# Fitting a nanobody to a Bacillota nucleotidyltransferase domain

Let's begin with the surface our nanobody covers. It combines hydrophobic side chains from a helix and two strands with loops that offer backbone hydrogen bonds and scattered charges. It belongs to a polymerase beta nucleotidyltransferase domain-containing protein from a Bacillota bacterium.

Here is the target: MNIMDLIDKNKKNIIKVAKKYNIEKVKVSALTKKGKKFKDKDIKLLISFNGENTLYDLLSFKKEINDILKRNIDVSTIESIHPDLRKHINETIEIL

And here is the starting nanobody: EVQLVESGGGLVQAGGSLRLSCVASGIDLDFEQMAWYRQPPGNERDWVATIIGRMTQYADSVKGRFTVSRDNAKNTLYLQMNSLEPEDTATYYCWDGGRGIWGQGTLVTVSS

Here is the predicted structure of the unmutated complex.
């Protein structure tokens, strides 16, 4: 089962964990910037916290999601992606 | 070289249906983030729909009327447009978000 199917199948559990960590948005992205060293497709979850958060919160969320999916998926905050790609964030898949 | 080629546009009466195709060459569409955009005459490109794997997201203005899908065997992305309205008139573009590549566009005109 590919990673996209696993995310879709486990959507409800991902939402439950996100709410546990006060995450207000969870998006699925496979965006790369044309003209940069875009090589490999990179599937990741992009998140936005409601209020203050720590690196520990991000890593804990990532660990729980990877345990659910039995895969090593990348998890980043929306603020950490390249600015040129941020304009497409509202146009990607929204889980939460 | 990677190319996206749209087709299936044309003139249709309000209430009608069209299916747009976007054939990709030089890439495998399987896990690409693909999208449809449209550019109404004299306006900016607006987002229409996104697909990654089997997950889809739609702009509110087309939700329930448009369906994005893929045929991986044909390396083709589709946009099924039903219940078309004159405000759907636009040039429709296929976009590969993984590579930042646009197709050339296909014109859809919806007459009242």
């Amino acid at each position: 089962m590919n990673i996209m199917d696993l995310i879709d199948k486990n959507k409800k559990n991902i939402i439950k964990v996100a709410k546990k960590y006060n995450i207000e948005k969870v998006k699925v992205s496979a965006l790369t910037k044309k003209g940069k060293k875009f090589k490999d497709k990179d599937i990741k979850l992009l998140i936005s916290f409601n209020g203050e958060n720590t690196l520990y919160d991000l890593l804990s969320f990532k660990k729980e999601i990877n345990d659910i999916l039995k895969r090593n998926i990348d998890v980043s905050t929306i603020e950490s992606i390249h600015p040129d790609l941020r304009k497409h964030i509202n146009e990607t898949i929204e889980i939460l | 070289e990677v190319q996206l080629v749209e087709s299936g546009g044309g003139l249709v009466q309000a209430g009608g249906s069209l299916r747009l195709s976007c054939v990709a060459s030089g890439i495998d569409l399987d896990f690409e983030q693909m999208a449809w955009y449209r550019q109404p005459p004299g306006n900016e490109r607006d987002w229409v729909a996104t697909i990654i794997g089997r997950m889809t997201q739609y702009a509110d203005s087309v939700k329930g009327r448009f369906t994005v899908s893929r045929d991986n065997a044909k390396n083709t992305l589709y946009l099924q447009m039903n219940s078309l309205e004159p405000e759907d008139t636009a040039t429709y573009y296929c976009w590969d978000g993984g590579r930042g590549i646009w197709g050339q566009g296909t014109l859809v005109t919806v007459s009242s």

Numbering runs sequentially along each chain, without an antibody scheme. However plausible they look, all the structures and binding effects are computed, not measured. We compare each candidate with the baseline, the best design up to that point.

## R54D/T56F

We start in the binder's CDR2, where Arg54 forms a salt bridge with target Asp5 and Thr56 grazes target Ile93. This candidate is predicted to bind worse. Asp54 puts a negative charge beside Asp5, probably turning attraction into repulsion, while Phe56 gains no real packing in return.

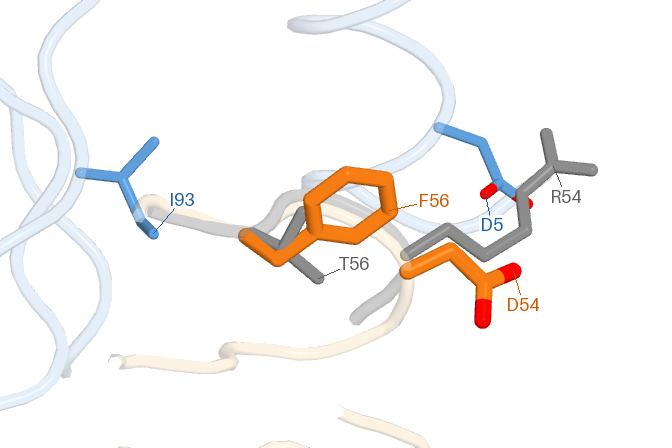
R54D/T56F near target Asp5 and Ile93, with old side chains gray, new ones orange and target residues blue. Dashes in these pictures mark polar contacts in a single prediction; the text follows the consensus of the predictions, so the two can differ.

## T50M/G98T

Both of these binder residues make hydrogen bonds: Thr50 in CDR2 to the backbone of target Glu91, and Gly98 in CDR3, through its own backbone, to target Thr32. The mutations are predicted to impair binding severely. No reliable pose emerges. Methionine lacks threonine's hydroxyl, which may matter, but either change could be responsible.

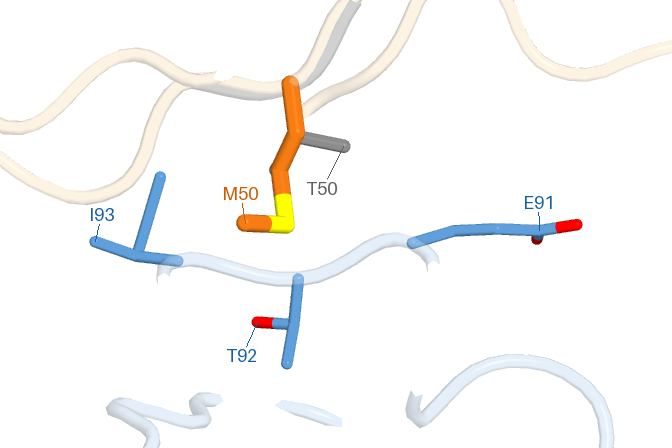
T50M laid onto the earlier design's pose, beside target Glu91, Thr92 and Ile93.

## G98F/G100V

Now take two CDR3 glycines: Gly98, bonded to target Thr32, and Gly100, which has no steady partner. The candidate comes out behind in the prediction. Phe98 lies against target Thr32, Lys36, Lys37, Phe38 and Asp42, and Val100 brushes Thr32. The backbone hydrogen bond is gone, though, and the added packing apparently fails to compensate.

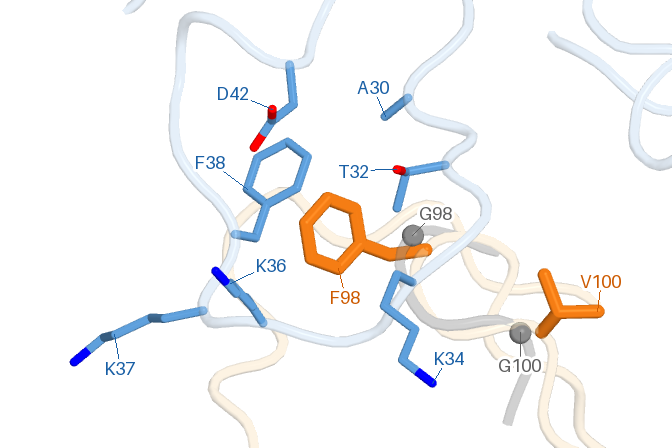
G98F/G100V with target Thr32, Lys36, Lys37, Phe38 and Asp42.

## F31Y/G100D

Phe31, in the binder's CDR1, rests on target Asn2, while Gly100 has no lasting contact. Together these mutations are predicted to improve binding. Tyr31 keeps Asn2 and also reaches target Met4 and Lys41. Asp100 only skims target Lys34, but its charge may suit that lysine-rich loop. We cannot divide the credit, and the gain comes despite losing the binder's Arg54 salt bridge. This becomes our baseline.

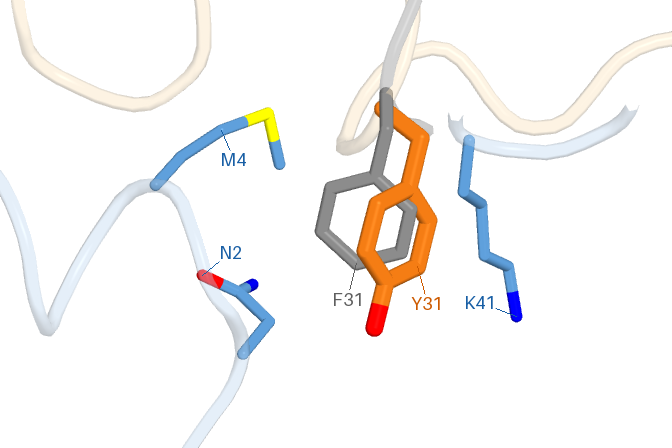
F31Y beside target Asn2, Met4 and Lys41.

## R54T/W95Y

Binder Arg54 now only brushes target Asp5 and Asp8, while Trp95 in CDR3 sits against target Leu31 and His88. The prediction puts this candidate far behind. Tyr95 trades Leu31 for target Glu91, and Thr54 offers no charge to the aspartates. Elsewhere, binder Gln33 loses its bond to target Thr92, and binder Ile52 leaves target Val28 and Ser29. Other contacts form, so the size of the drop is hard to explain.

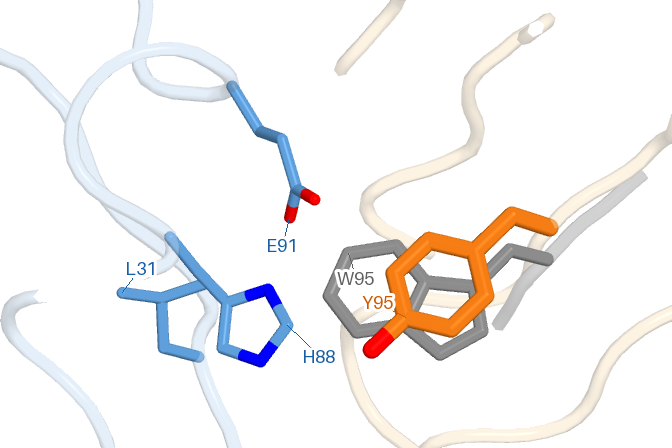
W95Y with target Leu31, His88 and Glu91.

## Q33W/M55V

These are two well-connected binder residues. Gln33 in CDR1 lies against target Ala30 and Leu31, hydrogen bonding to the Ala30 backbone and to Thr92. Met55 in CDR2 touches target Met4, Ile7, Asp8, Val28 and Ile93. Replacing both is predicted to destabilize the complex greatly, and the pose becomes uncertain. Tryptophan may be unable to copy the amide's bonds, and valine may lack methionine's reach.

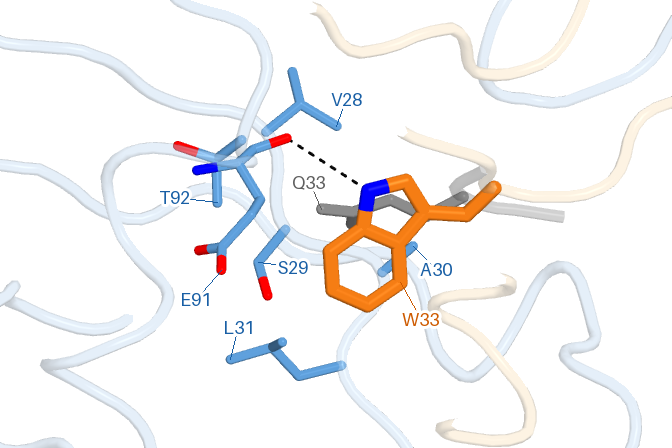
Q33W with target Ala30, Leu31, Glu91 and Thr92.

## G98N/D100K

Back in CDR3, Gly98 has its backbone bond to target Thr32, and Asp100 sits at the edge of target Lys34. This pair is predicted to bind worse. That is despite Asn98 bonding to Thr32 and the backbone of target Ala30, and resting on target Leu31. Lys100 brings a positive charge toward a lysine-rich loop, and binder Gln33 and Ile52 lose contacts. Either could outweigh the new bonds.

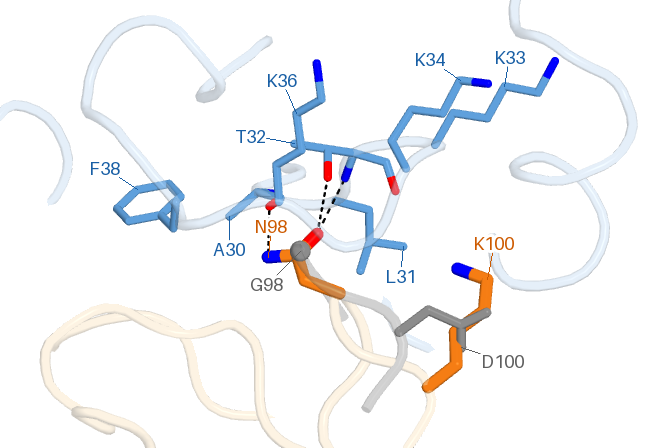
G98N/D100K beside target Ala30, Leu31, Thr32 and Lys34.

## Q33M/G98A

Here we change binder Gln33, bonded to target Ala30 and Thr92, along with Gly98, bonded to target Thr32. The candidate is predicted to bind far worse, and no pose can be trusted. Methionine is about glutamine's size but has no amide, so size alone may not suffice here. Alanine could also restrict the shapes that glycine allows CDR3.

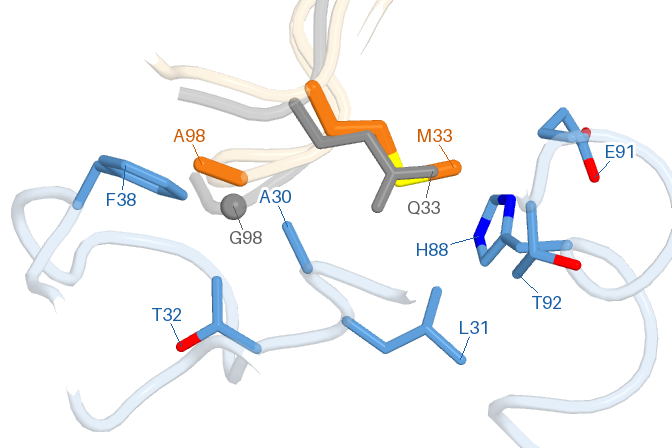
Q33M/G98A with target Ala30, Leu31, Thr32 and Thr92.

## Q33R/T56D

Binder Gln33, with its bonds to target Ala30 and Thr92, is now paired with Thr56, which hardly meets target Ile93. These mutations are predicted to impair binding heavily. Arg33 keeps the Ala30 and Leu31 contacts but not the Thr92 bond, and Asp56 stays peripheral. The pose shifts, and framework residues Tyr37 and Trp47 stop packing against target Glu91. Perhaps the longer, charged arginine unseats the binder.

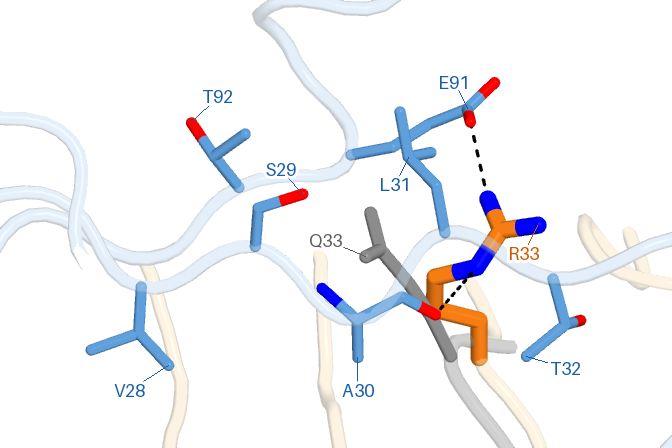
Q33R with target Ala30, Leu31, Glu91 and Thr92.

## T56S/G98K

Binder Thr56 has only its glancing contact with target Ile93, whereas Gly98 bonds to target Thr32. This candidate falls well behind in the prediction, with no dependable pose. Serine is a small change at the periphery, so suspicion falls on Lys98, which replaces a flexible glycine and adds positive charge near the target's lysines.

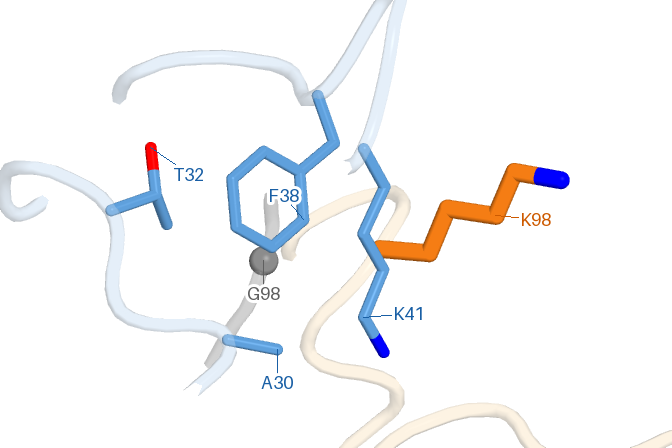
G98K near target Ala30, Thr32, Phe38 and Lys41.

## G97V/G98Y

These glycines are neighbors in CDR3. Gly97 lightly touches target Leu31 and Thr32, and Gly98 makes the backbone bond to Thr32. The pair is predicted to destabilize the complex severely. Without a credible pose, we can only infer that two bulky residues in a row deny the loop the shape it needs.

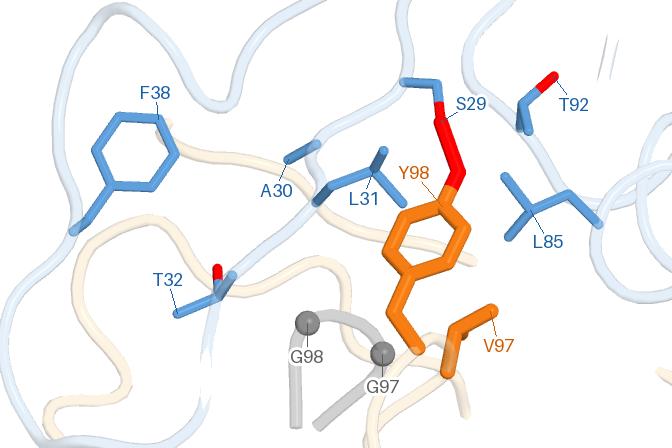
G97V/G98Y with target Ala30, Leu31, Thr32 and Phe38.

## D30E/Q33M

In CDR1, Asp30 skims target Asn2 and Met4, and Gln33 bonds to target Ala30 and Thr92. Changing them is predicted to impair binding drastically, again leaving the pose unresolved. Glutamate merely lengthens a peripheral acid. Since every candidate lacking Gln33 has fared very poorly, the missing amide is the likelier cause.

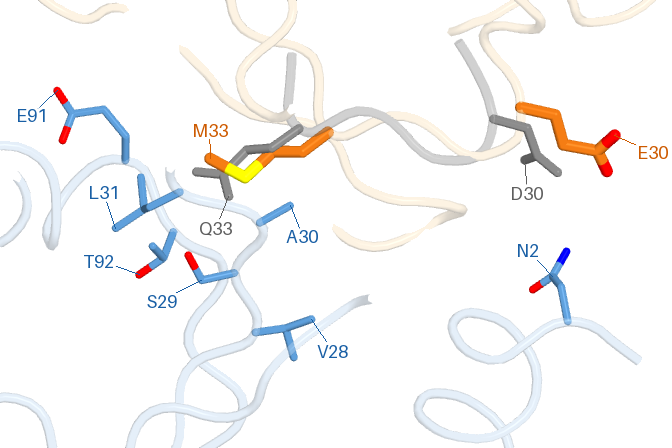
D30E/Q33M with target Asn2, Ala30, Leu31 and Thr92.

## W95I/R99N

In CDR3, Trp95 rests on target Leu31 and His88, and Arg99 grazes target Phe38. This candidate comes out ahead in the prediction. Yet Ile95 has no steady target contact, and Asn99 only brushes His88.

The pose shifts, and the gains appear in CDR1. Binder Asp30 bonds through its backbone to target Asn2, while binder Tyr31 packs against target Lys37 and makes a backbone-to-backbone bond with Phe38. Tyr31 gives up target Met4, and binder Gln33 loses target Thr92. Trimming two large side chains may let the binder settle differently, though neither mutation is tested alone. We carry both forward into the new baseline.

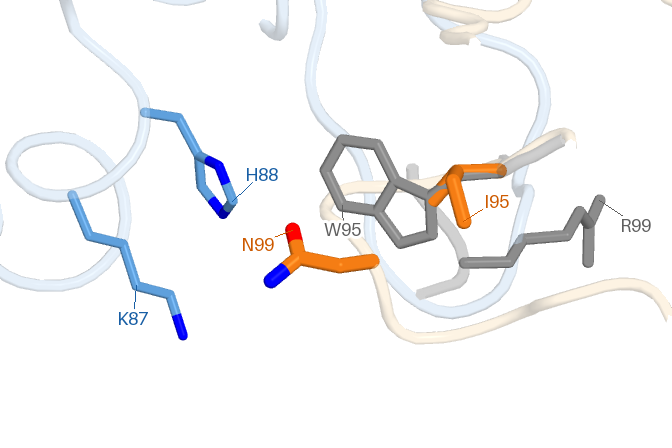
W95I/R99N near target Lys87 and His88, with the old binder laid onto the new pose.

## E32A/I52L

In this pose, CDR1's Glu32 lies against target Gly35, and CDR2's Ile52 nestles among target Met4, Ala30, Phe38 and Ile93. The mutations are predicted to impair binding. Ala32 no longer packs on Gly35, and Leu52 gains target Val28 but drops Phe38 and Ile93. The backbone bonds from binder Asp30 and Tyr31 also disappear, suggesting that CDR1 has loosened.

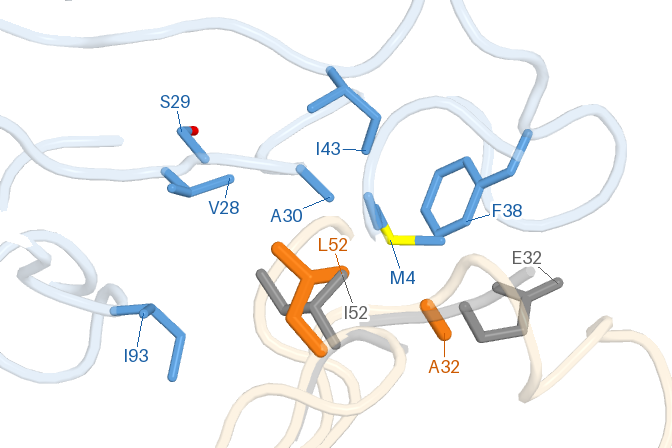
E32A/I52L with target Met4, Val28, Ala30, Phe38 and Ile93.

## I52L/G97R

Binder Ile52, in that same hydrophobic cluster, now changes alongside Gly97, which just reaches target Leu31. The candidate is predicted to bind worse. Arg97 looks productive, with a hydrogen bond to target His88 and a salt bridge to target Glu91. But Leu52 keeps only Met4 and Ala30, and both of those CDR1 backbone bonds vanish again, which probably costs more.

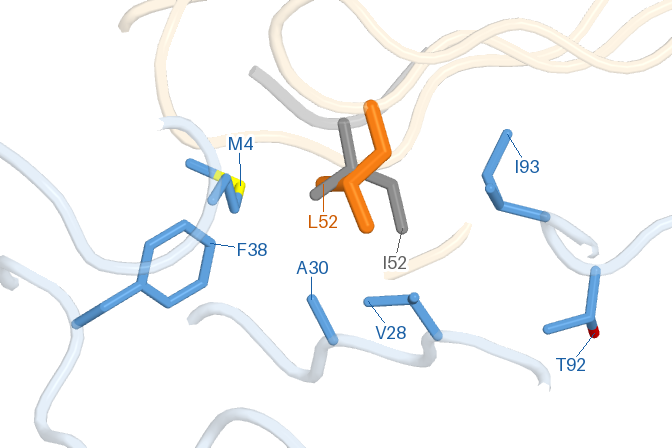
I52L with target Met4, Ala30, Phe38 and Ile93.

## D30E/I52L

Binder Asp30 bonds through its backbone to target Asn2, and Ile52 touches target Met4, Ala30, Phe38 and Ile93. In the prediction, this pair comes out behind. Leu52 keeps all four partners and adds target Val28, but Glu30 loses the Asn2 bond and binder Tyr31 its bond to Phe38. All three Leu52 candidates lose these two bonds, hinting that isoleucine's branching helps position CDR1.

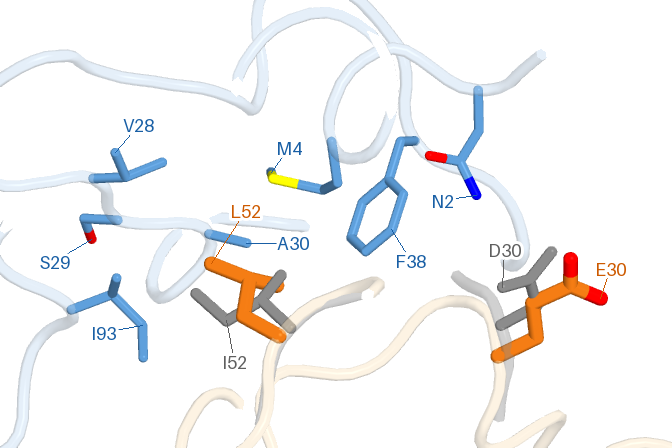
D30E/I52L with target Asn2, Met4, Val28, Ala30, Phe38 and Ile93.

## G97R/D100K

Binder Gly97 and Asp100 make only faint contacts, with target Leu31 and Lys34 respectively. Replacing them is predicted to destabilize the complex. Arg97 packs against and bonds to target His88, this time without the Glu91 salt bridge, and Lys100 finds no steady partner. The contacts don't explain the loss, though extra positive charge may be unwelcome near the target's lysines.

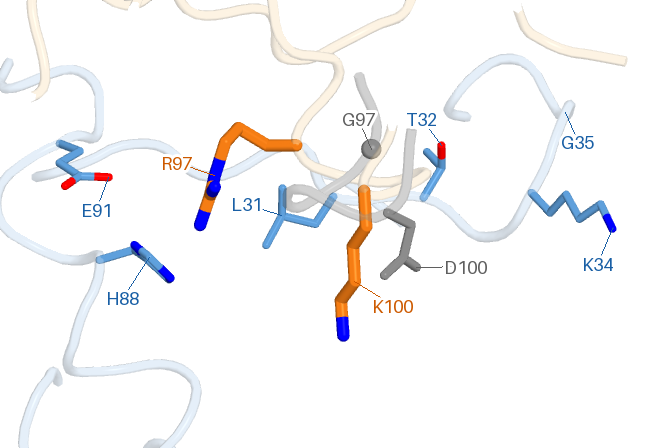
G97R/D100K with target Leu31, Lys34, His88 and Glu91.

## What this target wants from a binder

The best design overall carries F31Y/W95I/R99N/G100D. It is predicted to bind far better than the starting nanobody, with a confidently modelled interface.

Here is its sequence: EVQLVESGGGLVQAGGSLRLSCVASGIDLDYEQMAWYRQPPGNERDWVATIIGRMTQYADSVKGRFTVSRDNAKNTLYLQMNSLEPEDTATYYCIDGGNDIWGQGTLVTVSS

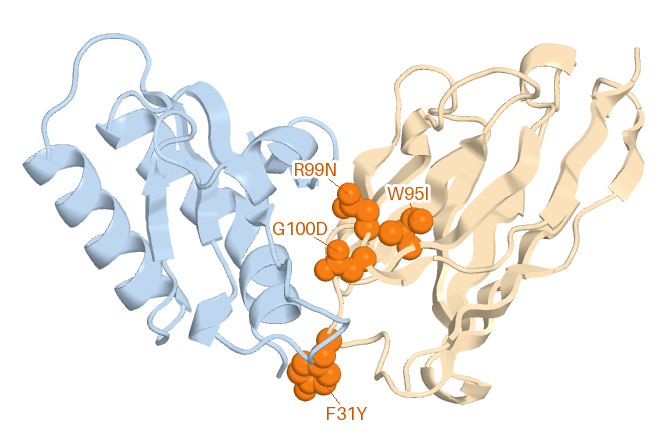
The final complex, with the target pale blue, the binder pale orange and side chains that differ from the start shown as orange spheres.

Because the mutations came in pairs, our preferences for single positions are inferences. In CDR1, the predictions favor binder Gln33, whose amide bonds to the backbone of target Ala30 and Leu31. They also favor Tyr31 against target Asn2, Lys37 and Phe38, with Asp30 and Tyr31 supplying backbone bonds.

In CDR2, they favor hydrophobic side chains of the appropriate shape: Ile52 among target Met4, Ala30, Phe38 and Ile93, and Met55 reaching target Asp8, Ile93 and Ile95. Around these, binder Thr50 bonds to the backbone of target Glu91, and a positive Arg54 pairs with target Asp5. Binder Gln57's bond to the target Glu94 backbone, and framework Tyr37 and Trp47 against Glu91, persist from the start but are untested.

In CDR3, the predictions favor modest side chains: Ile95, Asn99, an acidic Asp100, and glycines at 97 and 98. They argue against replacing Gln33, putting leucine at 52 or an acid at 54, and adding bulk or positive charge to CDR3. New contacts at a mutated residue are not enough, so always check what the rest of the interface gives up.